# Nanobody substitutions against a Streptomyces WXG100 protein

A helical surface that mixes exposed tryptophans with charged and amide side chains poses a double problem: a binder must cover the aromatic rings without stranding polar groups away from water. The target here was such a protein, a WXG100 family type VII secretion target from Streptomyces, and the binder was a 122-residue nanobody. All structures and binding effects are predictions, as none of these nanobodies was made or assayed.

Target sequence: MGSYNFDAAQILSQQLTQLEWKLKWLAGVRAQQRRALLGDETSDNWSGPKRHAFEQEFQRGQMALEQLAASAQQTKREVDKATAQARLQG

Starting nanobody: QVQLQESGGGLVQAGGSLRLSCAASGTIFSDDLMGWYRQAPGKEREFVATINTGGDTIYADSVKGRFTISRDNAKNTVYLQMNSLKPEDTAVYYCAVFHYSGSSISDVTIYWGQGTQVTVSS

Structure prediction before any mutation:
């Protein structure tokens, strides 16, 4: 009845925060690397089909990171809500 | 806008230590990441370390155990303690802020400092 595990919930909430910021960091690193790769406007690959393929693959990666971060955020909100509800009942 | 000013670089013998500082002016949000990158002559800029507002850190493998990043949130200042320095640590060290202005983690603006030279002699 009063068996909600507050310690486990806090650990999980912290781990989800850790995951979210690591995904944010990775998205930023990928953006920096893209800028470094595309900085030469005059290269033959800059405006051709290879550039379009690179841009599509880059955006797919950013979307995947975004989806994982959103899932971590939502799970953290659910954990924190459950913790808050348990405290009100205690 | 964020402006960054590095300090603490210099010449040091192998095995020695240096402490870099980077003061940020302007607005730093709780979601922003501060960190250090470096660029040796003829090489691409490479990641060194990053820290979030909660104090969690990520390091490049090449510096783990030797470098420690820290931040003072009240001063918007990030530090890099560099111990057991090696000649391959010679580079210009850049402070960076990854600023996330939108709801998407892909909406990142990267602010760079002007760099501070670190030279490690054998």
């Amino acid at each position: 009845m009063g068996s909600y595990n507050f310690d486990a919930a806090q650990i999980l909430s912290q781990q989800l925060t850790q995951l979210e910021w690591k995904l944010k960091w990775l998205a930023g690193v990928r953006a920096q690397q893209r800028r470094a790769l595309l900085g030469d406007e005059t290269s033959d690959n800059w405006s051709g089909p290879k550039r379009h393929a690179f841009e599509q693959e880059f955006q797919r990666g950013q979307m995947a990171l975004e989806q994982l971060a959103a899932s971590a955020q939502q799970t953290k909100r659910e954990v924190d809500k459950a913790t808050a509800q348990a405290r009100l009942q205690g | 806008q964020v402006q960054l000013q590095e300090s603490g670089g210099g010449l040091v013998q192998a095995g020695g230590s240096l402490r870099l500082s980077c003061a940020a002016s302007g607005t730093i949000f709780s979601d922003d990441l501060m960190g250090w990158y470096r660029q040796a002559p003829g090489k691409e800029r490479e990641f060194v370390a990053t820290i979030n507002t909660g104090g969690d850190t990520i390091y490049a493998d090449s510096v783990k155990g030797r470098f420690t990043i820290s931040r003072d949130n009240a001063k918007n200042t990030v530090y890099l303690q560099m111990n057991s320095l090696k000649p391959e640590d010679t580079a210009v060290y850049y402070c960076a802020v990854f600023h996330y202005s939108g709801s998407s983690i892909s909406d990142v603006t990267i602010y760079w400092g002007q760099g501070t030279q670190v030279t490690v002699s054998s």

Numbering runs sequentially along each chain, not by an antibody scheme. Substitutions were made in the nanobody, and each design was built on and compared with the incumbent, the best design up to that point.

## I105P

Ile105 in CDR3 lay against the target's Lys24, Ala27, Leu65 and Glu66, and its backbone hydrogen-bonded to Glu66. With proline there, the design ranked far lower. The model could not place it reliably on the target. Proline has less nonpolar reach, lacks a backbone NH and constrains the loop, any of which could have disrupted these contacts.

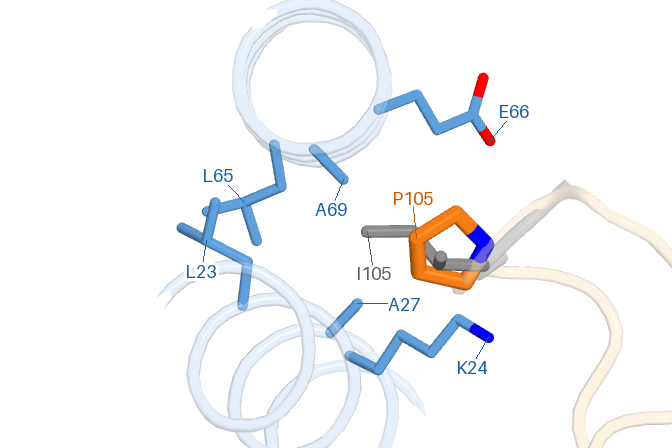
I105P is shown with target residues including Lys24, Ala27, Leu65 and Glu66, with the old side chain in gray, the new one in orange and the target's residues in blue. Here and below, any dashes link polar atoms that lie close in one sampled model; the text counts only contacts that most of the models share.

## S106Y

Ser106, next along CDR3, only grazed the target's Gln62 and Glu66. Tyrosine came out behind in the prediction. No dependable binding mode emerged, perhaps because the ring was too bulky for the space beside the helix.

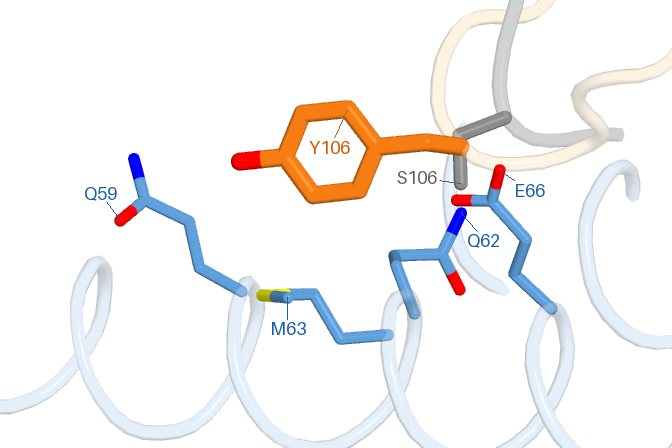
S106Y is shown near the target's Gln59, Gln62, Met63 and Glu66.

## S104D

Ser104 in CDR3 formed a hydrogen bond with the target's Glu66. Changing it to aspartate was expected to hurt binding. The modelled complex was uncertain, but a plausible cause is that a hydroxyl donor gave way to a carboxylate, which would repel the glutamate.

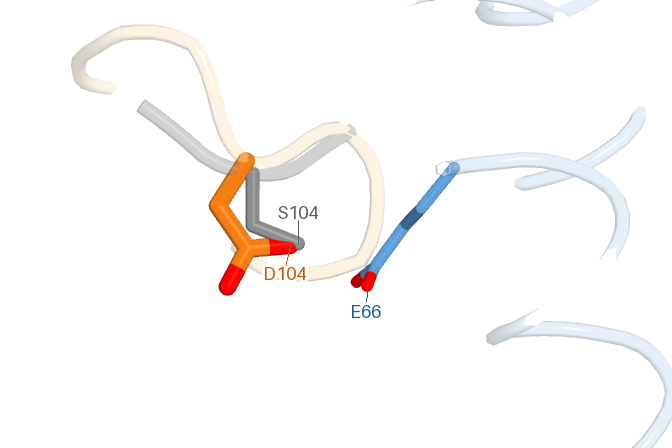
S104D is shown with the target's Glu66.

## N52M

Asn52 in CDR2 rested against the target's Trp21. The methionine design was much less likely to bind, by the model. It had no well-defined placement, and the contacts do not explain why. Methionine often suits aromatic neighbours, but this position may need a shorter or more polar side chain.

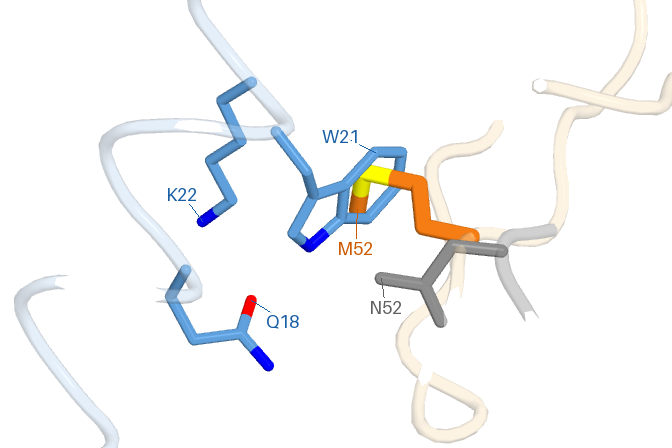
N52M, with the variant laid onto the earlier design's pose, is shown near the target's Gln18, Trp21 and Lys22.

## I58R and S103T

Ile58 in CDR2 touched the target's Trp21 and Trp25, while Ser103 in CDR3 had only marginal contact with Glu66. Together, arginine at 58 and threonine at 103 ranked far lower. The docking was unreliable. A long, charged side chain may have fitted poorly against the tryptophans, although the two effects could not be separated.

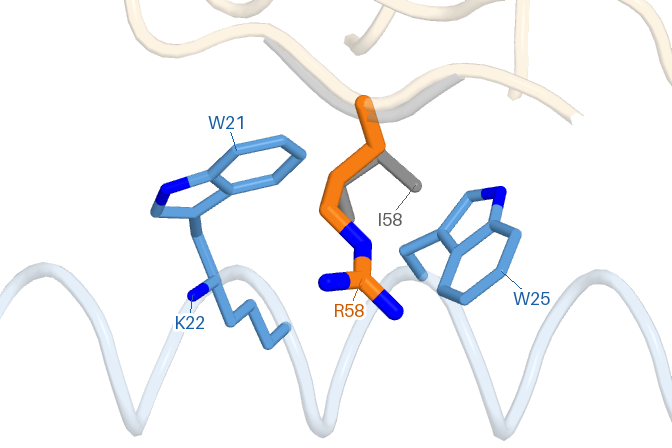
I58R, with the variant laid onto the earlier design's pose, is shown near the target's Trp21, Lys22 and Trp25.

## L33Q and F98L

Leu33 in CDR1 contacted both target tryptophans, and Phe98 in CDR3 covered the target's Gly28 and Val29. The double substitution was expected to hurt considerably. The model settled on no trustworthy arrangement. Glutamine added polarity and leucine removed an aromatic face, so either or both could have been responsible.

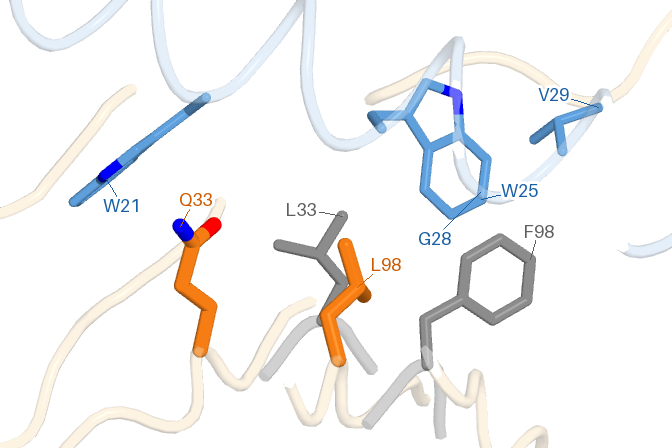
L33Q and F98L are shown with the target's Trp21, Trp25, Gly28 and Val29.

## S106G

Glycine replaced Ser106, which sat just within reach of the target's Gln62 and Glu66. This design came out far behind, with no credible predicted complex. So faint a contact hardly accounts for the loss, and glycine may instead have made CDR3 too flexible.

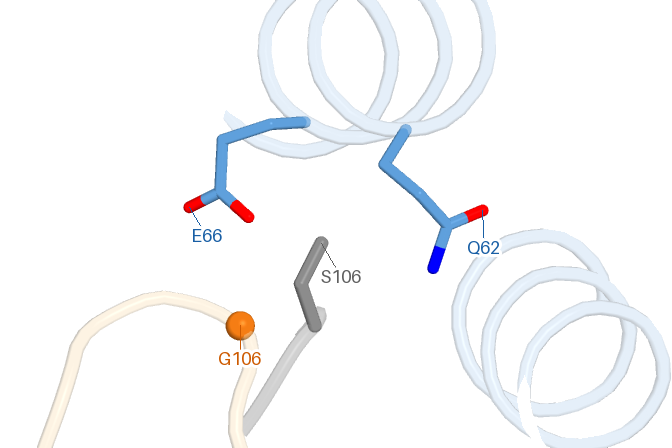
S106G, with the variant laid onto the earlier design's pose, is shown near the target's Gln62 and Glu66.

## I58Q

Ile58, against the target's Trp21 and Trp25, was changed to glutamine alone. By the model, binding became less likely. Its position on the target was left in doubt, consistent with the rings preferring a hydrocarbon side chain to a polar amide here.

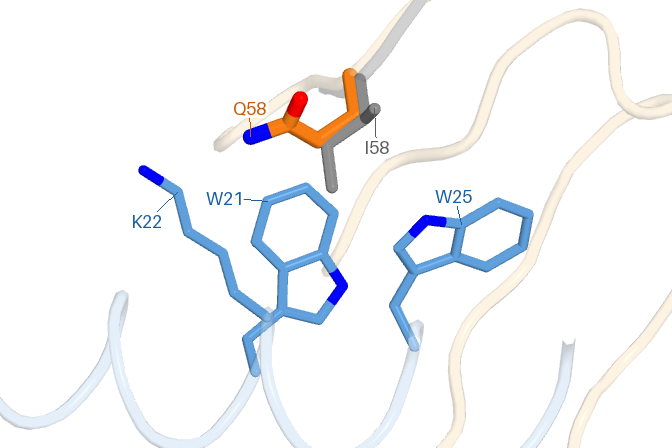
I58Q is shown with the target's Trp21, Lys22 and Trp25.

## D56F

Asp56 in CDR2 hydrogen-bonded to the target's Gln18 and leaned on both that residue and Trp21. Phenylalanine ranked higher, and this design became the incumbent. The hydrogen bond disappeared, but the ring lay against Gln18, Trp21 and Lys22, while the nanobody's Thr50 and Ile58 lost contact with Trp21. Covering the indole and the neighbouring side-chain carbons was probably worth more than one hydrogen bond.

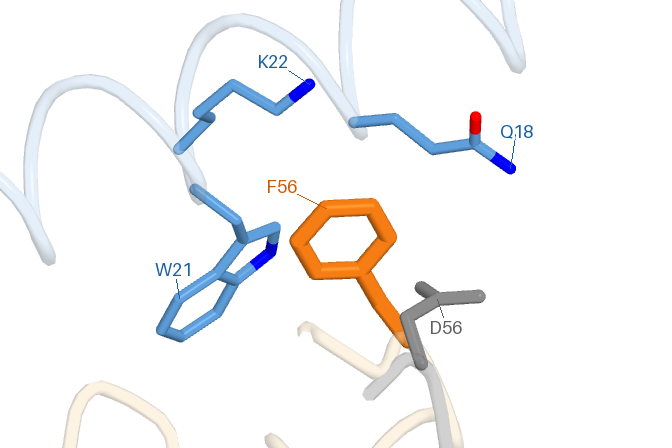
D56F is shown with the target's Gln18, Trp21 and Lys22.

## I110T

In the new incumbent, Ile110 in CDR3 pressed against the target's Gln32. Threonine was expected to hurt a great deal. The prediction yielded no secure binding mode. Threonine keeps the branched shape but is smaller and polar, suggesting that nonpolar bulk mattered even opposite a glutamine.

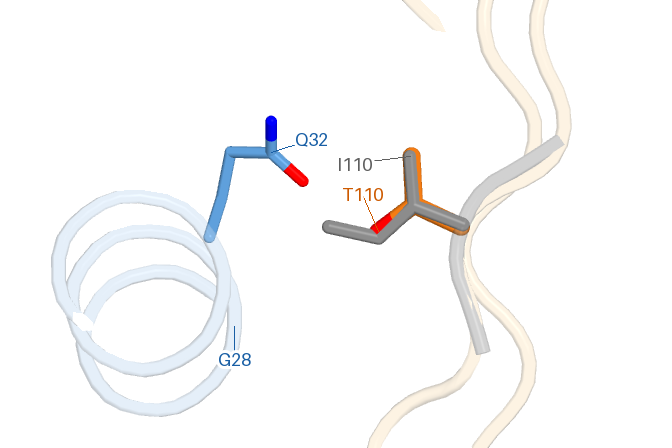
I110T, with the variant laid onto the earlier design's pose, is shown near the target's Gly28 and Gln32.

## D31S and I58L

Asp31 in CDR1 formed a salt bridge with the target's Lys24, and Ile58 now touched Lys22 and Trp25. The pair of substitutions came out ahead in the prediction, and both were carried forward. Ser31 met Lys24 through a backbone hydrogen bond, Leu58 retained only Trp25, and the nanobody's Ile105 lost a contact with the target's Leu23. These contacts do not explain the gain, and neither substitution can be credited alone. The salt bridge was apparently dispensable in this setting, and leucine, unlike arginine or glutamine, kept position 58 nonpolar.

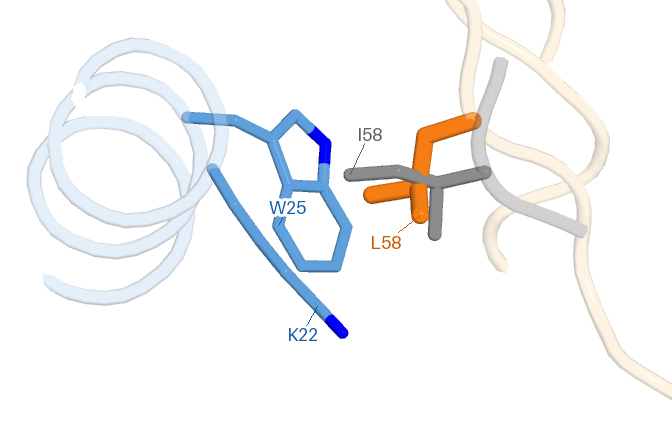
I58L is shown with the target's Lys22 and Trp25.

## F98L

Phe98, over the target's Gly28 and Val29, was now changed to leucine by itself. The design ranked far below the incumbent and could not be docked with any certainty. Glycine leaves a bare patch on a helix, which a broad, flat ring probably covered better than leucine could. This substitution may have sufficed for the earlier loss alongside L33Q.

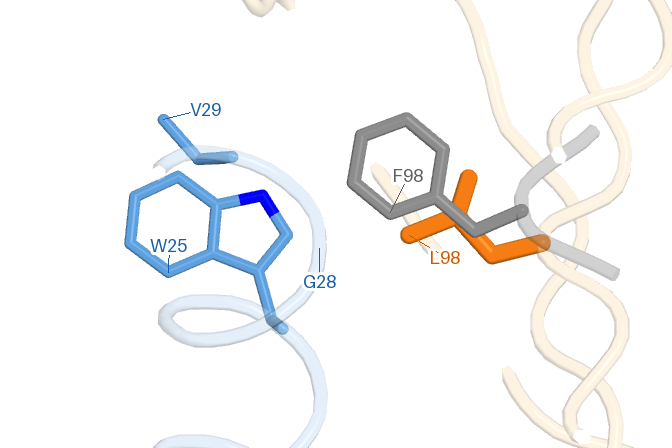
F98L is shown with the target's Trp25, Gly28 and Val29.

## S106T

Ser106, still only brushing the target's Gln62 and Glu66, became threonine. The change was expected to help and joined the incumbent. Thr106 rested on Gln62 and hydrogen-bonded to Glu66 through both side chain and backbone, while neighbouring Ile105 gained contacts with the target's Leu23 and Ala69. A small, branched side chain bearing a hydroxyl may have steadied the loop, where glycine was too pliable and tyrosine too large.

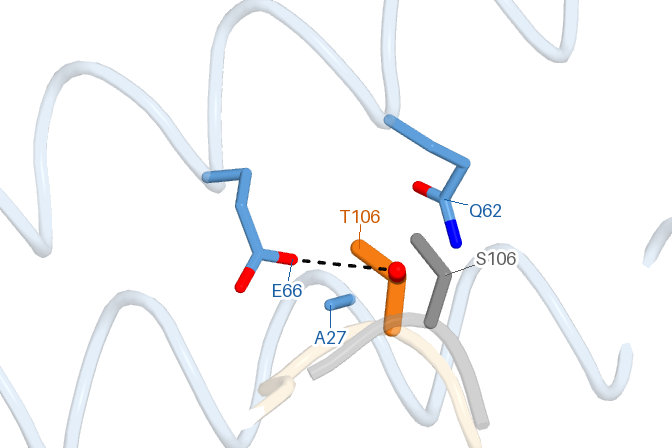
S106T is shown with the target's Ala27, Gln62 and Glu66.

## L33S

Serine replaced Leu33, which lay against the target's Trp21 and Trp25. The model judged this design far less likely to bind. No convincing complex was found, presumably because a small polar residue left a gap beside both rings. The earlier glutamine was also polar, though its effect was never isolated.

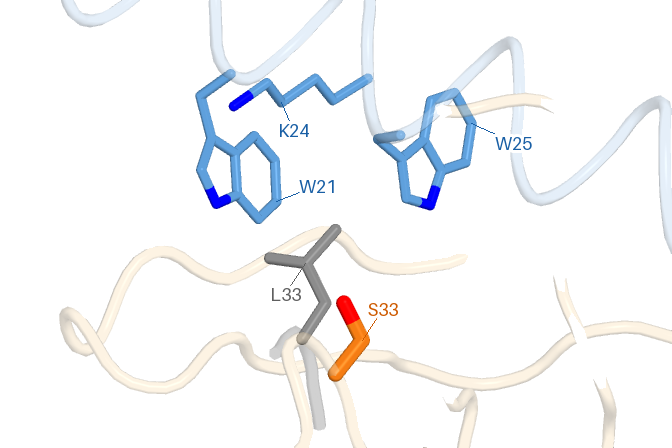
L33S is shown with the target's Trp21, Lys24 and Trp25.

## S103Y

Ser103, at the fringe of the target's Glu66, was changed to tyrosine. The design fell far behind in the prediction. Tyr103 found no consistent partner, the nanobody shifted on the target, and its Phe56 lost contact with the target's Lys22. The ring may have disturbed CDR3, but the contacts do not establish how.

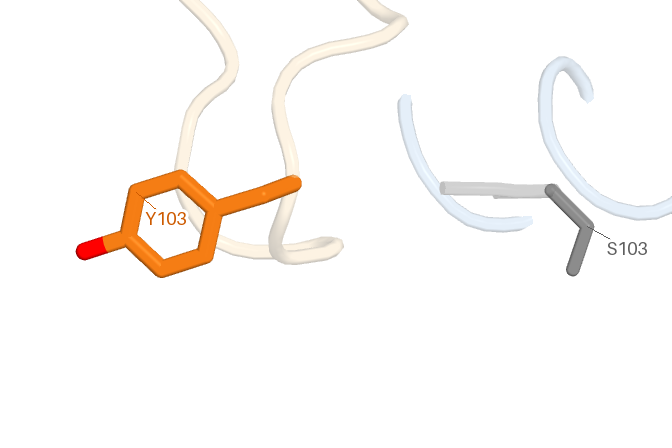
S103Y is shown with the old binder laid onto the new pose and no target residue close enough to be drawn.

## I110T

Ile110, still against the target's Gln32, was changed to threonine in the incumbent that now also carried Ser31, Leu58 and Thr106. It ranked lower, though less severely than before. Thr110 scarcely reached Gln32, supporting the inference that the larger, nonpolar isoleucine filled this position better.

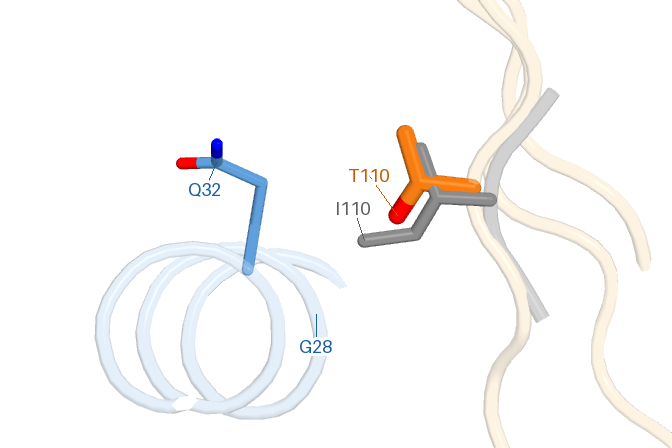
I110T is shown with the target's Gly28 and Gln32.

## The resulting design

The best design carried D31S, D56F, I58L and S106T. It ranked far higher than the starting nanobody, although its predicted interface was only moderately confident.

Final nanobody: QVQLQESGGGLVQAGGSLRLSCAASGTIFSSDLMGWYRQAPGKEREFVATINTGGFTLYADSVKGRFTISRDNAKNTVYLQMNSLKPEDTAVYYCAVFHYSGSSITDVTIYWGQGTQVTVSS

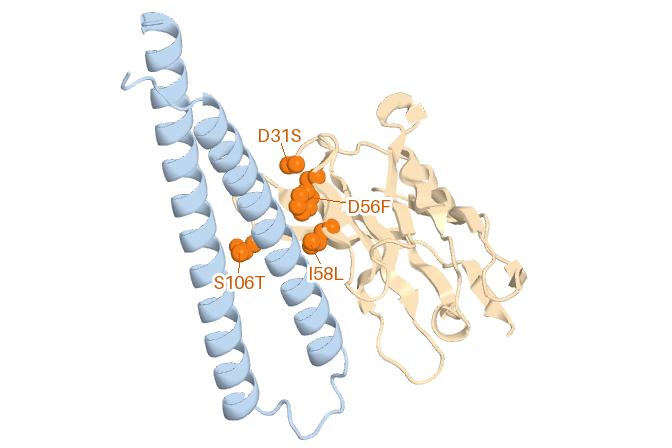
The whole final complex is shown with the target in pale blue, the nanobody in pale orange and the side chains that differ from the start as orange spheres.

## What the predictions favor

The predictions favor nonpolar cover for the target's Trp21 and Trp25: leucine at nanobody position 33, phenylalanine at 56 and an aliphatic residue at 58. Asn52 was preferred to methionine beside Trp21, and Phe47 and Thr50 flanked Trp25, though neither was varied. Along the same helix, the model favors an aromatic ring at 98 over Gly28 and Val29, and isoleucine at 110 against Gln32, which the nanobody's Trp112 also touched. The target's Lys24 was held by hydrogen bonds involving Ser31 and Tyr100, without the original salt bridge.

Around the target's Glu66, the predictions favor small hydroxyl-bearing residues, Ser104 and Thr106, on either side of Ile105, whose side chain spanned Leu23, Lys24, Ala27, Leu65, Glu66 and Ala69. They argue against a negative charge at 104, proline at 105, glycine at 106, tyrosine at 103 or 106, loss of the ring at 98, and polar replacements at 33, 58 or 110.